# Substitutions in a nanobody against S-adenosylmethionine decarboxylase proenzyme

The starting design was a 112-residue nanobody (VHH) that sat across a mostly helical face of a bacterial S-adenosylmethionine decarboxylase proenzyme, using all three CDRs and part of its framework. Every structure and binding effect described here was computed, not measured.

Target sequence: MHLVIDGYGGDIAKMWDEDLVRKFLYQYPDSLDMTRITEPKVLKYEAPKNEDSGVSGFVIIAESHISIHTFPRKDYINIDIFSCRSFNHELALEDVKESFGLTEVKTWLLDRGLEWLDERQGLAEAQDQRAALEARGPGNHRA

Starting design: EVQLVESGGGLVQAGGSLRLSCVASGITDGLRSMAWYRQPPGNERDWVATINVVGTNYADSVKGRFTVSRDNAKNTLYLQMNSLEPEDTATYYCWDLPHFIWGQGTLVTVSS

The two are predicted to dock like this:
């Protein structure tokens, strides 16, 4: 499951706050029952073109990652939450909105690695969402 | 200034129940994203449960035994713990996600 978030109208001070981004990446994976396996890597980047300046960070979790890129001067943040397992994406979206004070979001929910997930079991939900492709997929329950 | 105070910890027999409370002060918009953590003696803090306005999530080790809830009129977060096991012995902390604030903790001891 891959939750992709474009966020707008965020709290500018929070979007510049390197420590807040680090704390989120460190602590938040727990709330999705995800295991963090590295320390978060976070940096504040003062770009030559000011509009590109912001905070970037990522953390590796078991079988996946979470990334954050803020662009305070563009009133924009992007957040990726990727896991090879299902997770509570509605809970995650609300927590992201609250953590950065986002007033508007655009989201995508993507299923990736369906062939690999089907072989590992517990993938009926993902397979059903891709019904047109499942008829021929290697891990399809109908196969 | 947000402050969190846990209470309700104590000594309980295995198979027993406890209800923990976390009272938040300095919150004006009601409780938002909140979590319970626990720290077994000599170990790191472990996540237990999270609640926000859309739902809840639980660690596998506590699913079906623990229930997180809240009362926004009282700015209070709760953890109902049933079917307690000796492995549940820990100091329990509440955590406020938007402000990154921890409480001081309440000790739960489960005897066999």
């Amino acid at each position: 499951m891959h939750l992709v978030i474009d966020g707008y109208g965020g709290d500018i001070a929070k979007m510049w706050d390197e420590d807040l981004v680090r704390k989120f990446l460190y602590q938040y994976p727990d709330s999705l029952d995800m295991t963090r396996i590295t320390e978060p890597k976070v940096l504040k980047y003062e770009a030559p073109k000011n509009e590109d300046s912001g905070v970037s960070g990522f953390v590796i979790i078991a079988e996946s990652h979470i990334s954050i890129h803020t662009f305070p001067r563009k009133d924009y943040i992007n957040i990726d939450i990727f896991s090879c397992r299902s997770f509570n994406h509605e809970l995650a979206l609300e927590d992201v909105k609250e953590s950065f004070g986002l007033t508007e979001v655009k989201t995508w929910l993507l299923d990736r690695g369906l062939e690999w997930l089907d072989e590992r079991q517990g993938l009926a939900e993902a397979q059903d969402q891709r019904a047109a492709l499942e008829a021929r997929g290697p891990g399809n329950h109908r196969a | 200034e947000v402050q969190l105070v846990e209470s309700g910890g104590g000594l309980v027999q295995a198979g027993g129940s406890l209800r923990l409370s976390c009272v938040a002060s300095g919150i004006t918009d009601g409780l938002r994203s909140m979590a319970w953590y626990r720290q077994p003696p000599g170990n790191e803090r472990d996540w237990v449960a999270t609640i926000n306005v859309v739902g809840t999530n639980y660690a596998d080790s506590v699913k079906g035994r623990f229930t997180v809830s809240r009362d926004n009129a009282k700015n209070t977060l709760y953890l109902q713990m049933n079917s307690l096991e000796p492995e549940d012995t820990a100091t329990y902390y509440c955590w406020d996600l938007p402000h990154f604030i921890w409480g001081q903790g309440t000790l739960v001891t489960v005897s066999s």

Residues are numbered sequentially along each chain, not by an antibody scheme. On one side of the site, the binder's R32, S33, N52, V53 and V54 faced an acidic target helix carrying L91, E94, D95 and E98. On the other, its Y37, W47, T50, N57, W95 and W102 met target Q27, D30, S31 and D33. In CDR3, L97 lay against target Y28 and D95, and F100 against target L20, K23 and F24. Binder D60 sat near the like charge of target D33.

## T28I, R32H and H99Y

Checked in silico, T28I, R32H and H99Y together looked like an upgrade on the starting design. In CDR1, R32 had rested against target E98, which the shorter histidine only grazed in this model. Position 28 in CDR1 and position 99 in CDR3 made no consistent target contact before or after. Elsewhere, the backbone of binder T56 gained a hydrogen bond to target N88.

No single substitution could take the credit, and all three were carried forward in the best design so far.

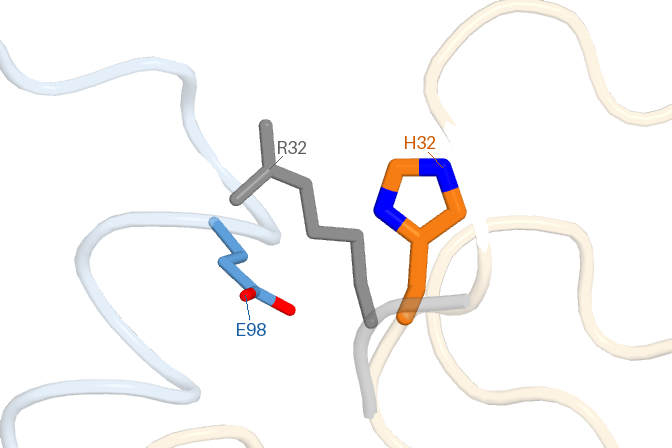
R32H beside target E98, with the old side chain in gray, the new one in orange and the target's residues in blue. Only one of the repeated predictions is pictured each time, with dashes for its possible hydrogen bonds; the description keeps to bonds found in a majority of the models.

## S33N

If S33N was introduced, binding was predicted to weaken relative to the best design so far. S33, in CDR1, had hydrogen-bonded to target D95 and, through its backbone, to target E98. Asparagine kept the bond to D95 and pressed against that residue, but lacked the bond to E98. Later mutants lost that same bond without penalty, so extra bulk beside D95 seemed the likelier cause. Serine stayed.

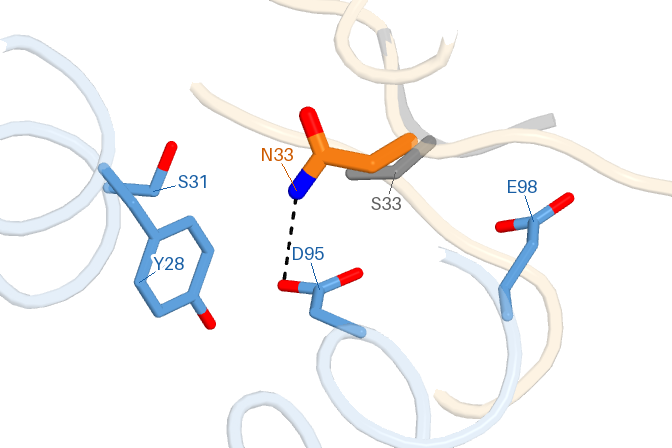
S33N with target Y28, S31, D95 and E98.

## G55P

With G55P included, the binder was expected to underperform the best design so far by a wide margin. G55, in CDR2, had only brushed target L91, yet the proline mutant could not be placed reliably on the target. Glycine permits backbone angles that proline forbids, so the substitution may have distorted the loop that presented the neighboring contact residues. It was dropped.

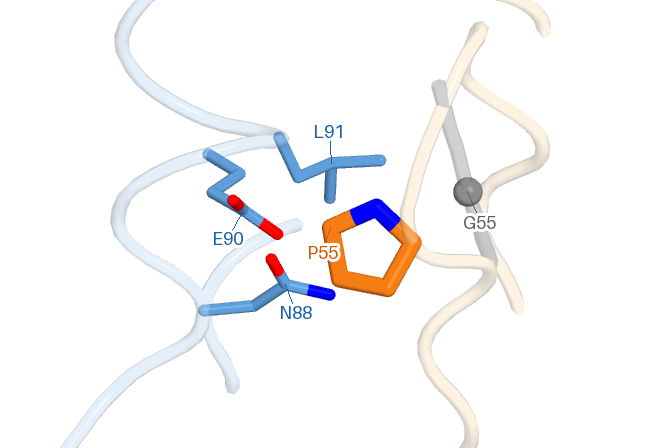
G55P laid onto the earlier design's pose, near target N88, E90 and L91.

## S33R, G55Y and N57D

The S33R, G55Y and N57D mutant was predicted to be a far weaker binder than the best design so far. It had no dependable pose from which to read new contacts. Previously, S33 had hydrogen-bonded to target D95 and E98, G55 had skimmed target L91, and N57 in CDR2 had bonded to the backbone of target S31.

Large side chains at two small positions could have crowded the interface, and aspartate added negative charge facing an acidic surface. These effects could not be separated, and none of the substitutions was kept.

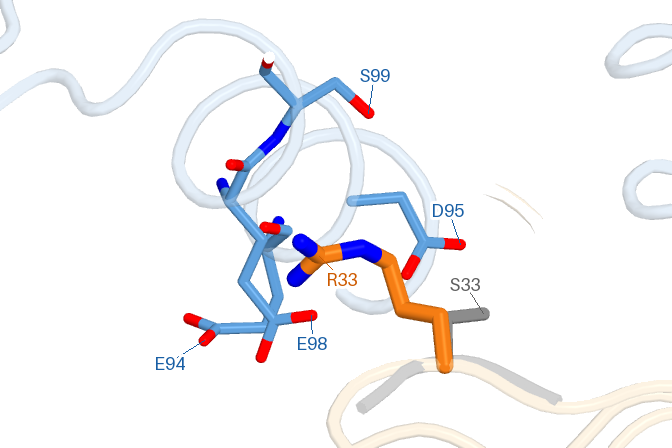
S33R laid onto the earlier design's pose, with target E94, D95, E98 and S99.

## V53S

The V53S substitution enhanced predicted affinity over the best design so far. Valine at this CDR2 position had leaned on target E94, whereas serine formed a hydrogen bond with it. A hydroxyl can donate to a carboxylate and valine's methyl groups cannot, which probably made serine the better partner for this acidic patch. V53S was carried forward.

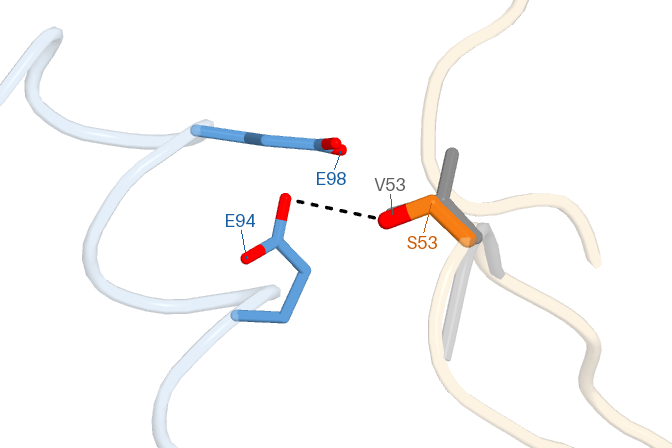
V53S with target E94 and E98.

## V54A

An in silico check of V54A suggested a downgrade from the best design so far. V54, in CDR2, had lain against both E90 and E94 of the target, while alanine reached only E94. Glutamate has a nonpolar stem beneath its charged tip, and valine's branches may have covered more of that surface. Valine was retained.

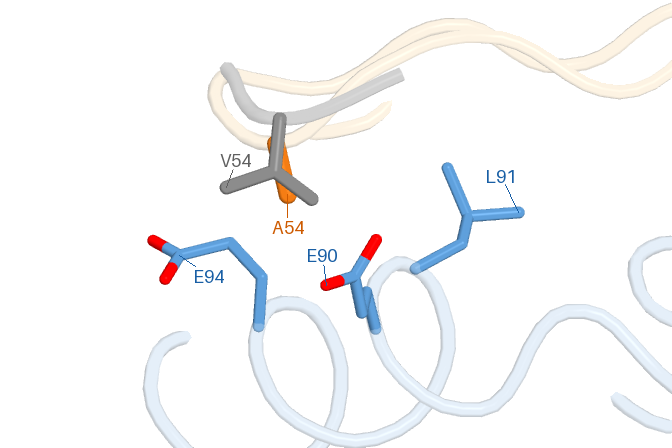
V54A with target E90, L91 and E94.

## S53L

If S53L was introduced into the best design so far, binding was expected to weaken. Leucine traded serine's hydrogen bond to target E94 for simple packing, much like the original valine. With both aliphatic residues behind serine, the position appeared to favor a small hydrogen-bond donor. S53 remained.

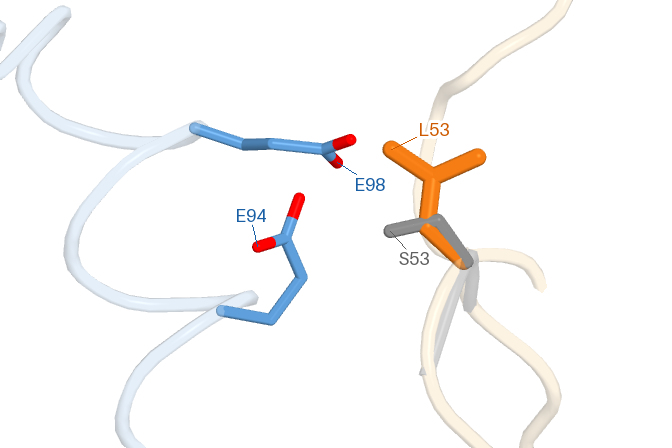
S53L with target E94 and E98.

## T56S

With T56S included, the binder was predicted to track the best design so far closely. This CDR2 residue hydrogen-bonded to target N88 through its backbone both before and after, which plausibly explained why removing a side-chain methyl mattered little. The backbone bond from binder S33 to target E98 disappeared with no evident cost. The substitution was not adopted.

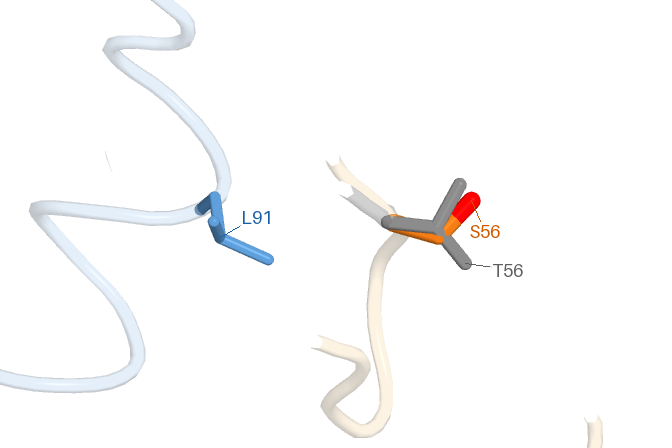
T56S with target L91.

## N57Q

The N57Q mutant was computed to be a far weaker binder than the best design so far. N57 had hydrogen-bonded to the backbone of target S31. Glutamine lost that bond and made only glancing contact with target S31, D33, N88 and L91, and the bond from binder T56 to target N88 went too.

A backbone partner has little freedom to move, so an amide held one methylene farther out probably missed it and unsettled the adjacent part of CDR2. Asparagine stayed.

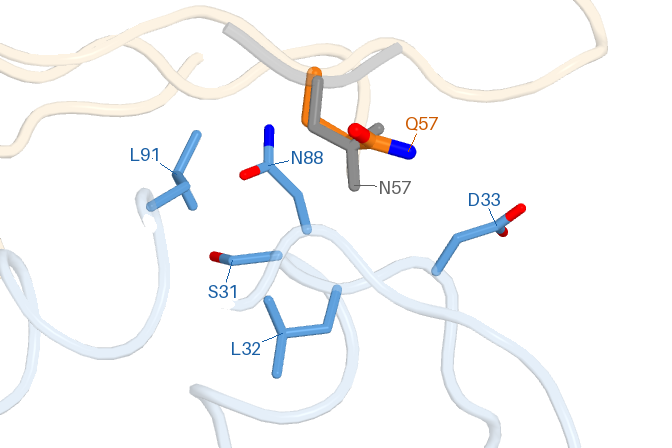
N57Q with target S31, L32, D33, N88 and L91.

## P98R

The P98R substitution enhanced modelled affinity relative to the best design so far. P98, in CDR3, had rested on target S99. Arginine gave up that contact and lay near the like charge of target K14. Elsewhere, binder T50 gained packing against target L91, and binder S33 lost its backbone bond to target E98.

These contacts did not readily explain the gain. Removing proline might have let CDR3 settle differently, or positive charge might have suited the generally acidic site, but both ideas were conjecture. P98R was carried forward.

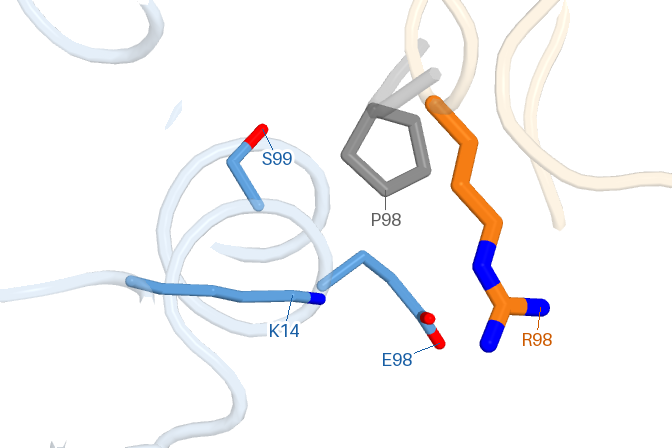
P98R with target K14, E98 and S99.

## V54F, L97Y and F100Y

Checked in silico, V54F, L97Y and F100Y together looked like a major downgrade from the best design so far. No trustworthy binding arrangement emerged. Beforehand, V54 had touched target E94, L97 had nestled against target F24, Y28 and D95, and F100 had lain on target K23 and F24.

Each replacement was larger, and the tyrosines brought hydroxyls to nonpolar CDR3 positions. Overfilling was a reasonable inference, though it could not be pinned on one position. The set was discarded.

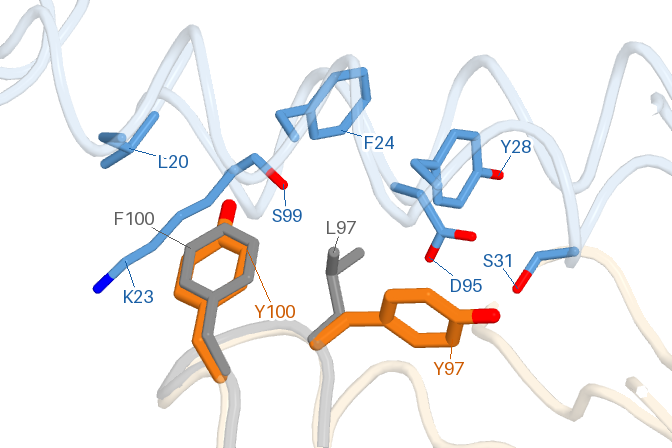
L97Y and F100Y laid onto the earlier design's pose, with target residues including K23, F24, Y28 and D95.

## N52Q

If N52Q was introduced, binding was predicted to fall far below that of the best design so far. N52, in CDR2, had hydrogen-bonded to target D95 and to the backbone of target L91 while fitting against L91 and E94. The glutamine mutant found no reliable pose. As at position 57, the same amide on a longer side chain was a poor replacement, suggesting that exact reach mattered. N52 was retained.

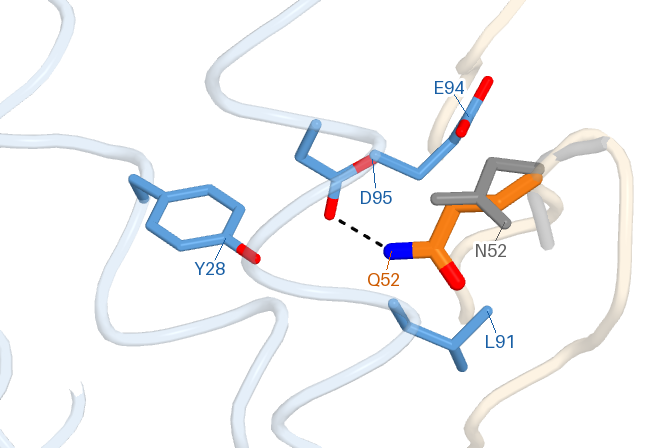
N52Q with target Y28, L91, E94 and D95.

## F100I

As long as F100I was included, the binder was expected to underperform the best design so far. The CDR3 phenylalanine had spanned target K23 and F24, whereas isoleucine met only K23. Hydrophobicity alone was apparently not enough, and the ring's reach to F24 probably contributed. Phenylalanine stayed.

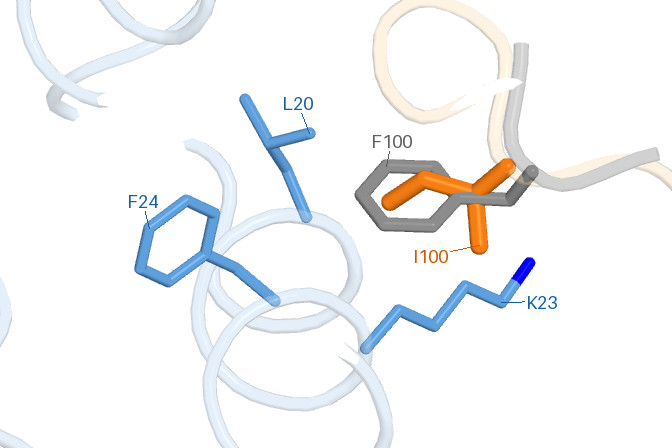
F100I with target L20, K23 and F24.

## N52A, V54P and L97V

The N52A, V54P and L97V mutant was a far weaker predicted binder than the best design so far. Its position on the target was uncertain. Alanine removed the amide from N52, which had bonded to target L91 and D95. Proline constrained CDR2 where V54 had met target E94, and valine shortened the side chain that had reached target F24, Y28 and D95. Any of these could have contributed, and none was kept.

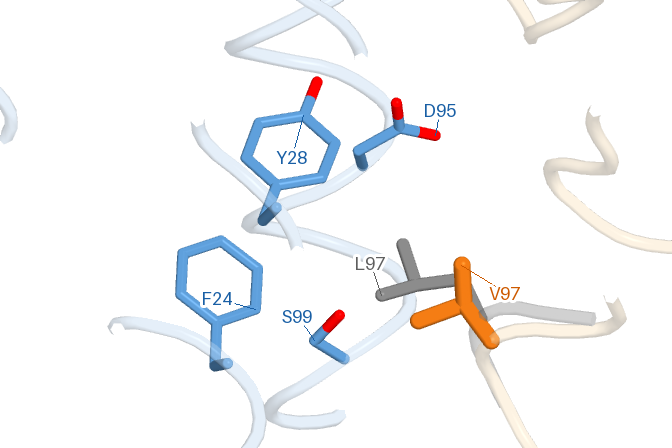
L97V laid onto the earlier design's pose, with target F24, Y28, D95 and S99.

## S33F, S53G and L97K

The S33F, S53G and L97K substitutions sharply reduced predicted affinity compared with the best design so far. The mutant did not settle into a credible complex. It lacked the serines that had hydrogen-bonded to target D95 and E94, and it put a charge where L97 had lain against target F24 and Y28. Lysine could in principle pair with nearby target D95, but any such benefit seemed outweighed in this combination. All three were dropped.

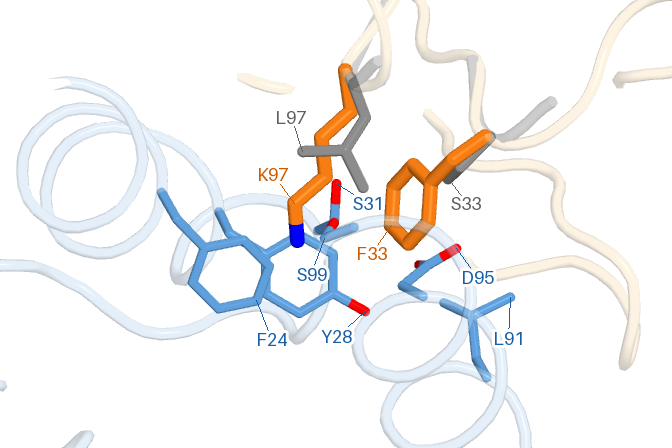
L97K and S33F laid onto the earlier design's pose, with target residues including F24, Y28, L91 and D95.

## H32L, A35L and F100D

An in silico check of H32L, A35L and F100D pointed to a large downgrade from the best design so far. In CDR1, H32 had by then been hydrogen-bonding to target E98, which leucine merely rested against. Position 35 grazed target S31 with either side chain. D100 formed a salt bridge with target K23 and touched L20, but lost phenylalanine's contact with F24.

The framework contacts shifted as well. Binder Y37 exchanged its hydrogen bonds to target Q27 and D30 for a bond to the Q27 backbone. Binder W47 left target D33 and gained a backbone bond to target D30, and binder D46 came near the like charge of D30. The salt bridge apparently could not offset the combined disruption, and the set was not kept.

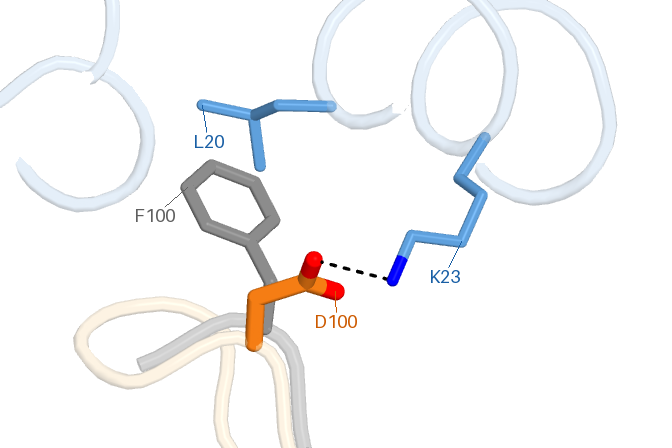
F100D with target L20 and K23, the old binder laid onto the new pose.

## T50A

If T50A was introduced, binding was predicted to stay about the same as in the best design so far. T50, in CDR2, had hydrogen-bonded to target S31 and lain against S31 and L91. Alanine kept only the packing with S31, which suggested that the lost contacts added little on balance. Threonine was left in place.

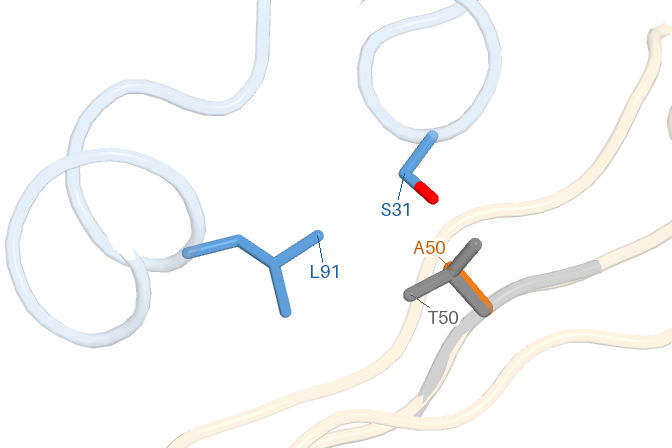
T50A with target S31 and L91.

## T28I, R32H, V53S, P98R and H99Y together

The best design overall carried these five substitutions. It was predicted to bind far better than the starting design, and its interface was modelled with confidence.

Final design: EVQLVESGGGLVQAGGSLRLSCVASGIIDGLHSMAWYRQPPGNERDWVATINSVGTNYADSVKGRFTVSRDNAKNTLYLQMNSLEPEDTATYYCWDLRYFIWGQGTLVTVSS

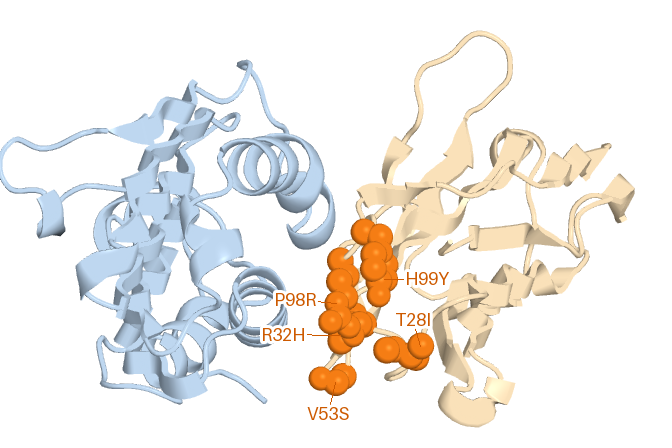
The whole final complex, with the target in pale blue, the binder in pale orange and the side chains that differ from the start as orange spheres.

## What this target wanted from a binder

Along the target's acidic helix, the predictions favored compact hydrogen-bonding side chains: binder S33 and N52 against D95, and S53 against E94. Binder H32 bonded to target E98, although its benefit was never isolated. The asparagines at 52 and 57, each bonded to target backbone, were especially sensitive, and even glutamine fared far worse. Between them, the predictions preferred valine to alanine at 54 and glycine to proline at 55.

Against target K23, F24 and Y28, they favored nonpolar CDR3 residues, with phenylalanine at binder position 100 and leucine at 97. The case for L97 rested only on combined substitutions. Binder Y37, W47, W95 and W102 covered target Q27 to D33 but were never varied. Arginine was preferred to proline at binder position 98 for unclear reasons, while T50A and T56S were tolerated.

The predictions argued against lengthening the asparagines, enlarging S33, putting an aliphatic side chain at 53 or proline at 55, and giving up the ring of F100. Combinations that brought bulk or charge into the closely packed positions also fared poorly, even when one offered a salt bridge.